The target is a tetratricopeptide repeat protein from Steroidobacter, possibly just one domain of it: MPEPVPAPVVREPTLSPASRALVNQAQIQLQSKNYPVAASSIERALRIEPGNPLLWIELGKVRQAEGNYVQAENMGRKAASMSVNAPRANSAAWSLIAESLRARGKNVQAREAELRAQGVR

The starting binder is a nanobody (VHH): QVQLAETGGGLVQPGGARTLSCAASESLLFFSSLGWYRQAPGKPRELVAEIRSNGRTNYGDSLKGRFTISRDNAANTVNLQMNNLAPEDTALYYCNAREYGGSRGPEYWGQGTQVTVSS

Modelled complex:
């Protein structure tokens, strides 16, 4: 009898040491509300690892903190596309999307994104 | 599998200060919120401080601005600075973390660290 198709290998992203240092610098700047400097640090990390969804999520958090919810949503969607086999990163990406949509008053779309963050289609 | 370990408790004089630290067993980037709760004997557990992943903070109503929560991603810690401590702050302080997933994200608790403010 045919065996079930194996589940995809779950592979959550990690940050390289260089990217980790830049994200830590960005978090310090985010706490000081220095949003352009925080974003610049993460953008430098993205030049090192453009395919790492954690970096897109972190940039989106900076945009969210400065009130740029359209960019925050876009960065969340970029991260979601990169995290198909990474459920924790994918949930973080959809949470960012949901929060950004809710801040813009898009409550129906925000609820749909929240369900995806919870792992519901 | 996420483990949270609180440190920094102990005996402190009224008016004193103390920093509690909570070490997470993995990256803080996977948590939508991190926080501190406390429970004094015979009282319900109450929120002390919460920090969300975008840096936004929320504090319990009774703290009068004396407590500050912060996070340190390099150390995988969330810290609570407590100033001007009084006997009513005597409690078991718990670290809390919630993963992304909204209200259904997994939630984790530490074992707690005791802070005792002697008169």
């Amino acid at each position: 009898m045919p065996e079930p198709v194996p589940a995809p290998v779950v592979r959550e992203p990690t940050l390289s040491p260089a990217s980790r240092a830049l994200v830590n610098q960005a978090q310090i700047q985010l706490q000081s509300k220095n949003y352009p400097v925080a974003a610049s640090s993460i953008e430098r990390a993205l030049r090192i690892e453009p395919g790492n969804p954690l970096l897109w999520i972190e940039l989106g958090k900076v945009r969210q903190a400065e009130g740029n919810y359209v960019q925050a949503e876009n960065m969340g969607r970029k991260a979601a596309s990169m995290s198909v086999n990474a459920p924790r990163a994918n949930s973080a990406a959809w949470s960012l999307i949901a929060e950004s949509l809710r801040a813009r008053g898009k409550n129906v779309q925000a609820r749909e994104a929240e369900l995806r963050a919870q792992g519901v289609r | 599998q996420v483990q949270l370990a609180e440190t920094g408790g102990g005996l402190v004089q009224p008016g004193g200060a103390r920093t509690l630290s909570c070490a997470a067993s993995e990256s803080l980037l996977f948590f939508s919120s991190l926080g501190w709760y406390r429970q004094a004997p015979g009282k319900p557990r109450e929120l002390v401080a919460e920090i969300r992943s975008n840096g936004r903070t929320n504090y319990g109503d009774s703290l009068k601005g004396r407590f500050t929560i912060s996070r340190d991603n390099a150390a995988n810690t969330v810290n609570l600075q407590m100033n001007n401590l009084a006997p009513e702050d005597t409690a078991l302080y718990y670290c809390n973390a919630r993963e992304y997933g909204g209200s259904r994200g997994p939630e984790y608790w530490g074992q707690g660290t005791q802070v005792t403010v002697s008169s």

The site is mostly helical, with a loop contributing Glu12, Pro13 and Leu15. It mixes hydrophobic residues such as Val23 and Leu54 with charged ones such as Lys61 and Arg88. Numbering is sequential along each chain, with no antibody scheme. All structures and binding effects here are model predictions, and experiments might show something different.

## Mutant 1: R52E and Y100S

This pair ranks lower than the starting design. In CDR2, charge reversal removes Arg52's salt bridge to target Glu99. In CDR3, Ser100 keeps contact with target Ser91 and Ala92 but loses the tyrosine's packing on Ser95. Either loss could be responsible.

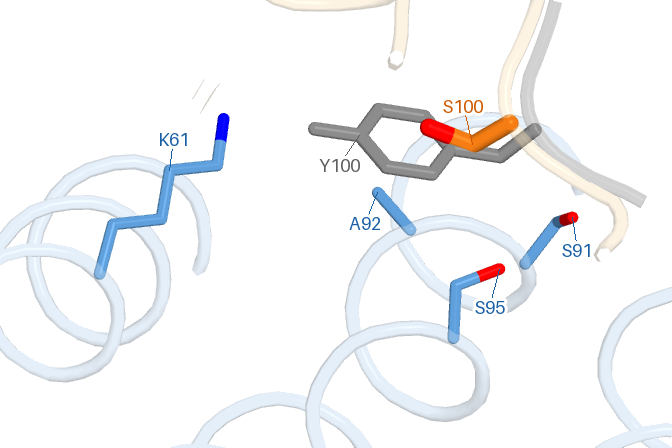
Y100S by target Lys61, Ser91, Ala92 and Ser95, with the old side chain gray, the new one orange and target residues blue. The close-ups each come from a single predicted structure, whose polar contacts are dashed; only those that persist from model to model count as bonds in the text.

## Mutant 2: F30L

F30L is a better predicted binder and becomes the best design so far. In CDR1, Phe30 packs against target Leu54 and Arg88; the smaller leucine adds Glu12 and Ala89. The pose shifts, and framework Asp72 and Asn73 gain hydrogen bonds to target Asn24, while binder Arg52, Asn54 and Arg104 lose contacts. Leucine probably lets the nanobody settle into a closer fit.

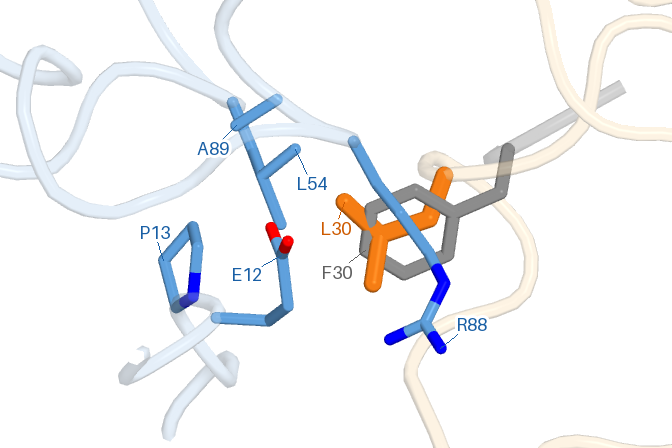
F30L among target Glu12, Leu54, Arg88 and Ala89.

## Mutant 3: E99W and G101M

These CDR3 substitutions come out far behind in the prediction, with no reliable binding pose. Tryptophan cannot make binder Glu99's salt bridge to target Arg88, and methionine adds bulk where Gly101 only grazes the target. Their effects cannot be separated.

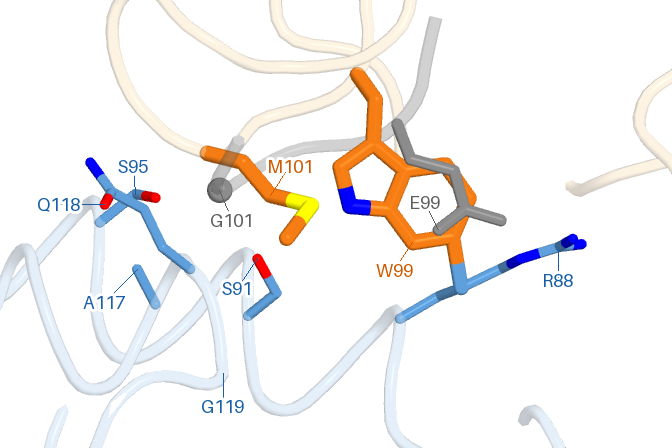
E99W and G101M near target Arg88, Ser95, Ala117 and Gln118.

## Mutant 4: Y108F

The ranking is about unchanged with Y108F, so tyrosine stays. Tyr108 in CDR3 only brushes target Arg88, and phenylalanine makes no consistent contact, suggesting the hydroxyl matters little.

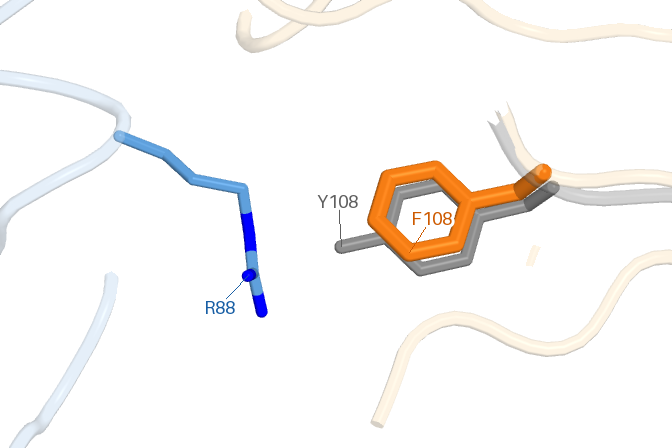
Y108F near target Arg88.

## Mutant 5: L29M

L29M ranks far lower. In CDR1, methionine touches the same target residues as leucine: Leu15, Val23, Leu54 and Glu58. However, the framework's Asp72 and Asn73 lose hydrogen bonds to target Asn24. The longer, unbranched side chain may seat the binder differently, though the local contacts do not explain so large a drop.

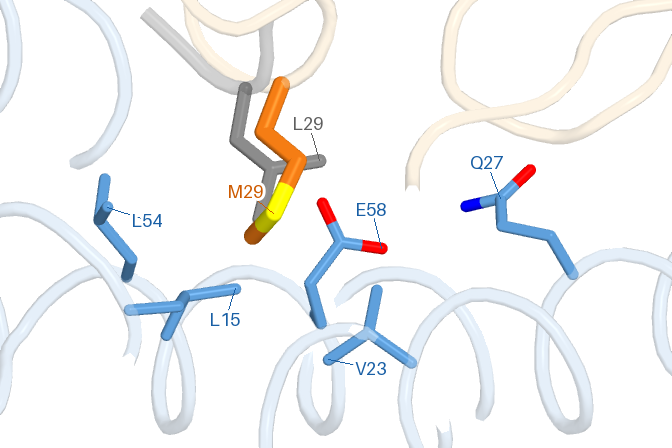
L29M among target Leu15, Val23, Leu54 and Glu58.

## Mutant 6: G101R

G101R comes out about level in the prediction and is not kept. Like glycine, arginine only skims target Ala117 and Gln118, so this position seems to have room for bulk without rewarding it.

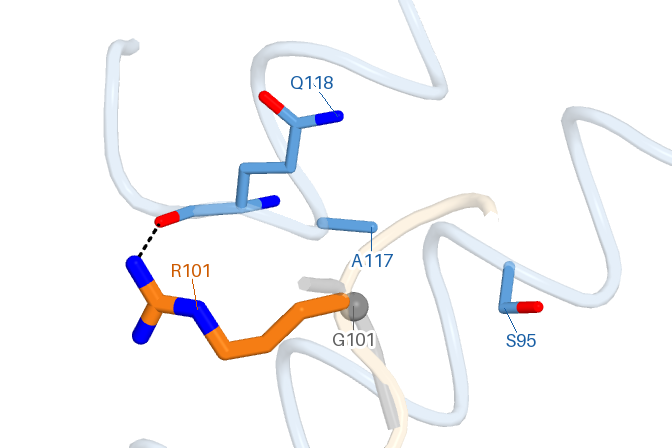
G101R near target Ser95, Ala117 and Gln118.

## Mutant 7: L30A

With L30A, the nanobody is a much poorer predicted binder. Leucine's packing on target Glu12, Leu54, Arg88 and Ala89 dwindles to a faint touch on Arg88. The pose shifts and neighboring Leu29 loses most of its packing, despite gains in CDR2 and CDR3. A methyl group appears too small to hold CDR1 in place.

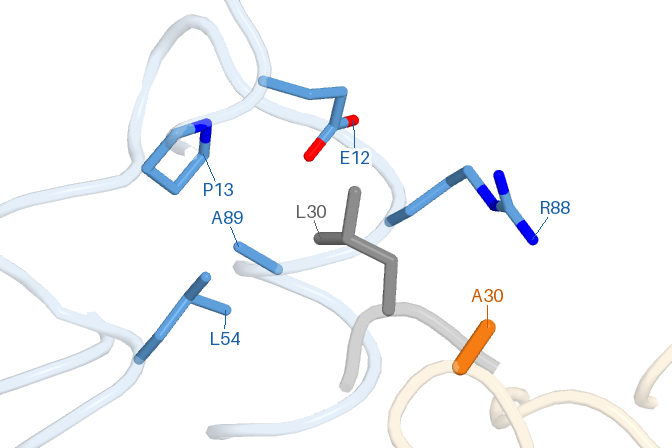
L30A by target Glu12, Leu54, Arg88 and Ala89.

## Mutant 8: L29V and L30F

Together these rank far lower. Of leucine's four target partners, the shorter Val29 retains only Leu54, while Phe30 gives up Ala89. Framework hydrogen bonds to target Asn24 and Gln27 also go, and new contacts around CDR2 do not compensate. Both substitutions may contribute.

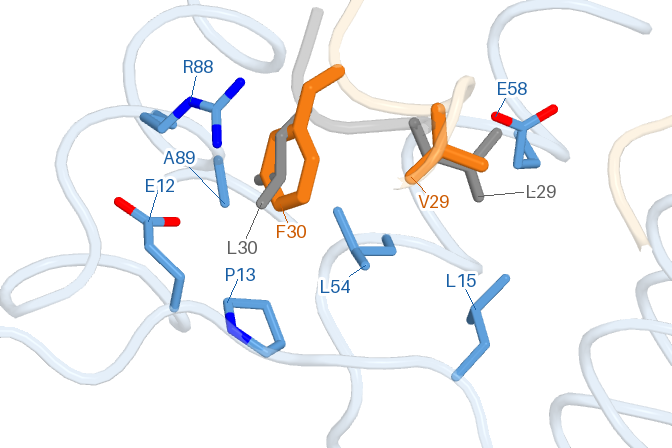
L29V and L30F among target Leu15, Leu54, Glu58, Arg88 and Ala89.

## Mutant 9: L29I

The prediction puts L29I far behind. Isoleucine keeps target Leu15, Leu54 and Glu58 but misses Val23. Binder Leu30 also loses packing, and Asp72 loses its hydrogen bond to target Asn24. Since isoleucine is leucine's size, branching nearer the backbone is the likely problem.

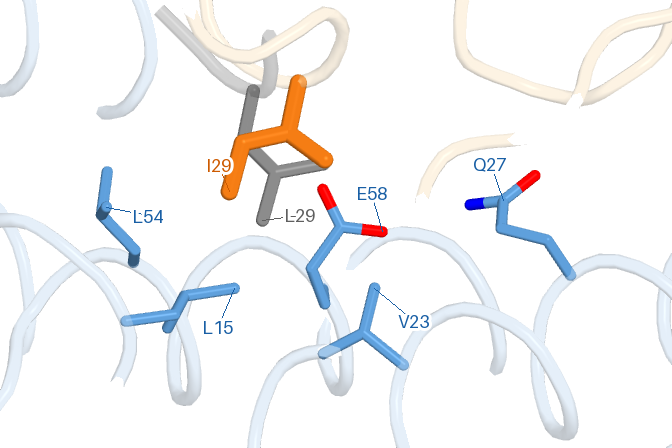
L29I among target Leu15, Val23, Leu54 and Glu58.

## Mutant 10: S53D and E99D

This pair ranks higher, and both substitutions enter the best design so far. Ser53 in CDR2 hardly reaches target Lys61, whereas aspartate packs against it and forms a salt bridge. Binder Asp99 preserves glutamate's packing and salt bridge with target Arg88. The added charge pair is a plausible explanation, but neither substitution is tested alone.

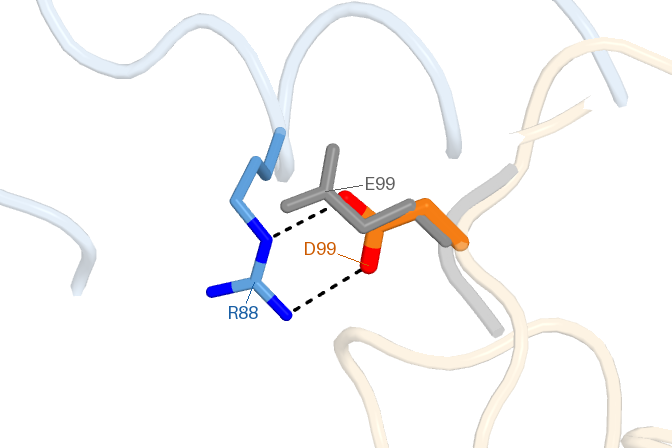
E99D beside target Arg88.

## Mutant 11: N54Y

N54Y comes out ahead in the prediction and is carried forward. Asn54 in CDR2 has no lasting contact in the current pose. Tyrosine packs against target Lys61, Gln64, Ala65 and Glu99, and hydrogen bonds to that glutamate. A long ring with a polar tip seems well suited to this partly polar surface.

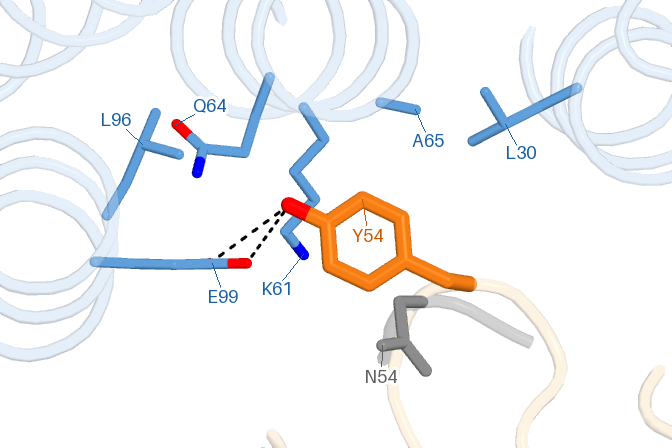
N54Y by target Lys61, Gln64, Ala65 and Glu99.

## Mutant 12: S27Y

S27Y gives a much poorer predicted binder. Ser27 in CDR1 lightly touches target Leu15 and Leu54. Tyrosine packs on target Thr14, Leu15 and Arg20 and hydrogen bonds to the Leu15 backbone. Meanwhile, binder Leu29 loses both target leucines, and framework Arg71 loses its hydrogen bond to target Gln27. The ring apparently displaces more valuable contacts than it makes.

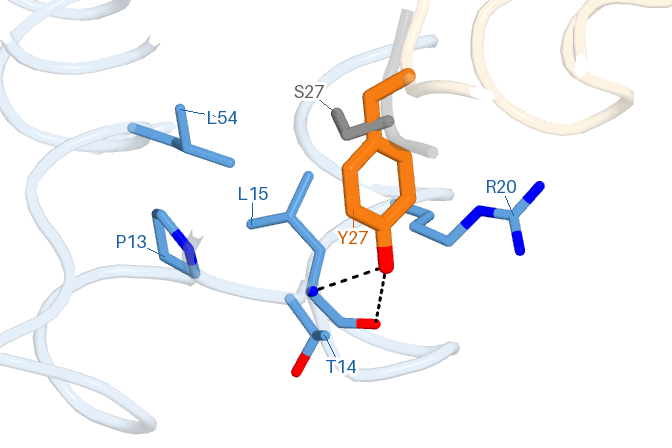
S27Y beside target Thr14, Leu15 and Arg20.

## Mutant 13: S27N

This mutant ranks about the same, and serine is retained. Asparagine packs more fully on target Leu15 and Leu54, and binder Leu30 picks up target Glu12, but binder Leu29 loses target Leu15. The changes may simply cancel.

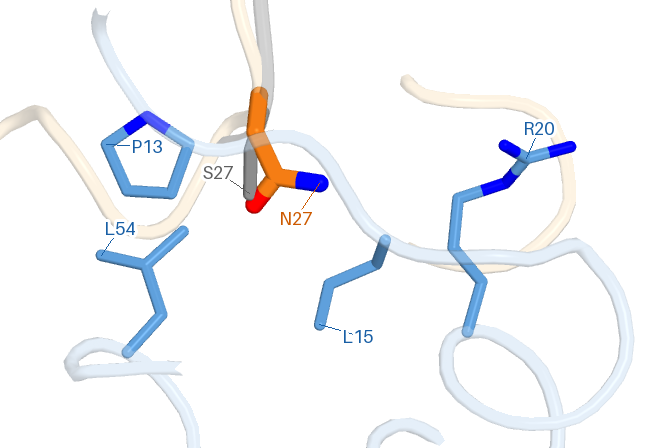
S27N beside target Leu15 and Leu54.

## Mutant 14: L29F

L29F falls far behind in the prediction, and no dependable pose emerges. There are no new contacts to interpret, but a rigid ring may not fit leucine's space among target Leu15, Val23, Leu54 and Glu58.

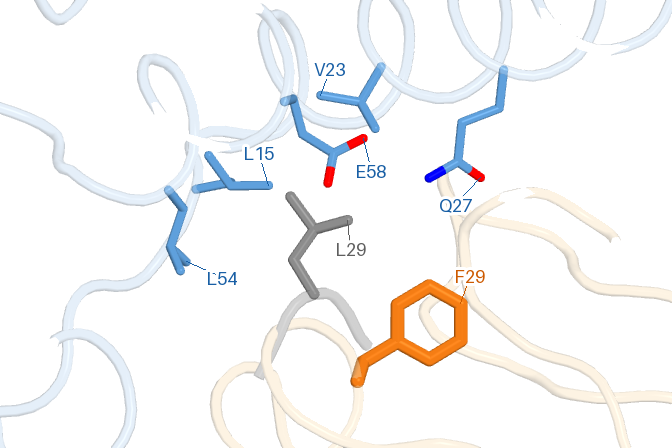
L29F laid onto the earlier design's pose, among target Leu15, Val23, Leu54 and Glu58.

## Mutant 15: L30Y

Tyrosine at binder position 30 ranks lower. It keeps leucine's target partners, adds Glu12 and Pro13, and hydrogen bonds to the Pro13 backbone. Yet binder Leu29 loses target Leu54, and framework Arg71 and Asp72 lose hydrogen bonds. As with phenylalanine, a ring here seems to compromise the fit elsewhere.

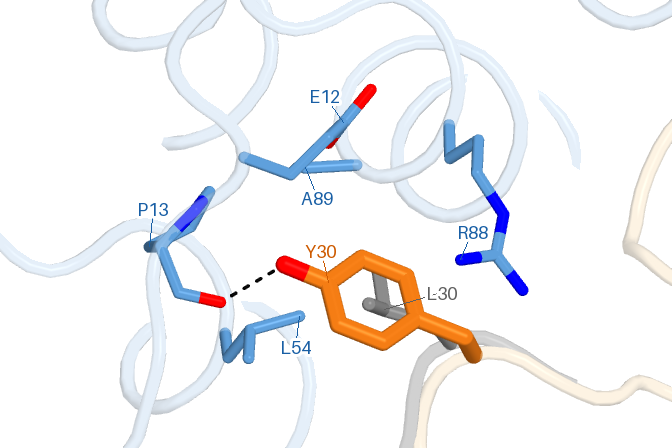
L30Y among target Glu12, Pro13, Leu54, Arg88 and Ala89.

## Mutant 16: L29H and D99S

The combination is a poorer predicted binder. His29 hydrogen bonds to target Glu58 but gives up leucine's packing on Val23 and Leu54. Ser99 still touches target Arg88 but has no charge for a salt bridge. Framework contacts weaken too, and the drop cannot be assigned to either substitution.

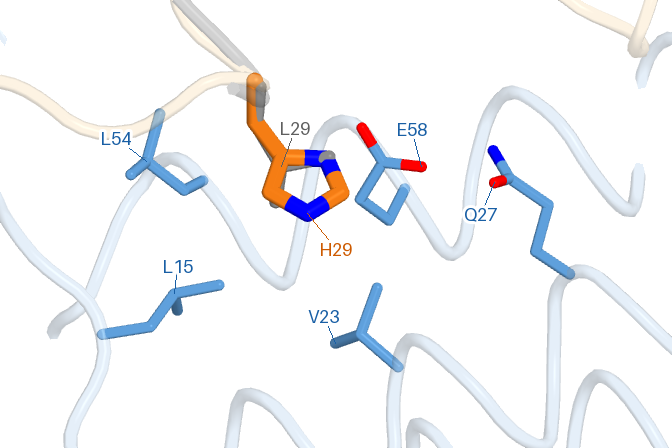
L29H among target Leu15, Val23, Leu54 and Glu58.

## Mutant 17: Y100L

Y100L ranks far lower and yields no trustworthy pose. Tyr100 lies against target Ser91, Ala92 and Ser95 and hydrogen bonds to Lys61. Leucine has neither the flat ring nor the hydroxyl, and both may matter.

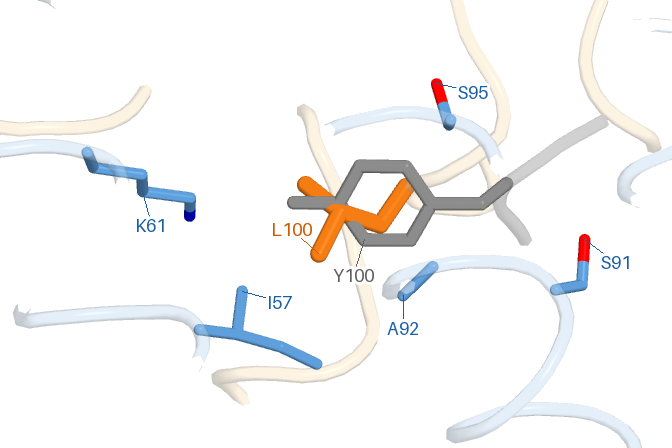
Y100L near target Lys61, Ser91, Ala92 and Ser95.

The best design overall is mutant 11, carrying F30L, S53D, N54Y and E99D: QVQLAETGGGLVQPGGARTLSCAASESLLLFSSLGWYRQAPGKPRELVAEIRDYGRTNYGDSLKGRFTISRDNAANTVNLQMNNLAPEDTALYYCNARDYGGSRGPEYWGQGTQVTVSS

It ranks far higher than the start, and its interface is predicted with confidence.

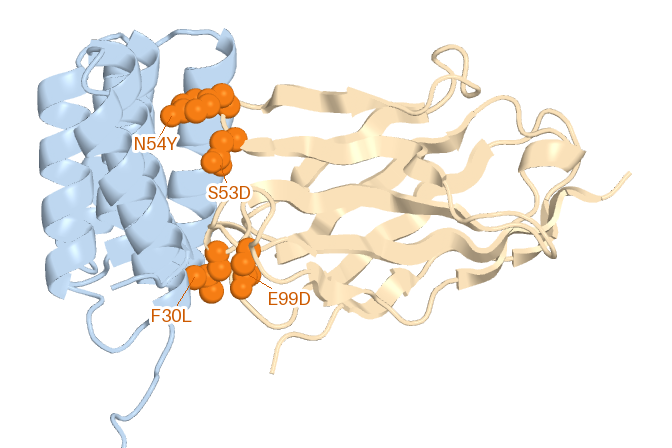
The final complex, with the target pale blue, the binder pale orange and side chains that differ from the start as orange spheres.

For this target, the predictions favor leucine at both binder positions 29 and 30. The first fits among target Leu15, Val23, Leu54 and Glu58, and the second against Leu54, Arg88 and Ala89. Even similar hydrophobic residues do badly at 29, while alanine looks too small at 30 and aromatics too bulky.

They also favor acidic side chains facing the target's positive charges: binder Asp53 at Lys61, and binder Glu26 and Asp99 at Arg88, although these are not tested individually. Tyrosine suits binder positions 54 and 100, where it combines packing with a hydrogen bond. Framework residues 71 to 74 complete the interface by hydrogen bonding to target Arg20, Asn24 and Gln27.

The substitutions tried singly at binder positions 101 and 108 offer no predicted gain, and position 27 is best kept small. Above all, the predictions argue against adding local contacts at the expense of Leu29's packing or the framework hydrogen bonds.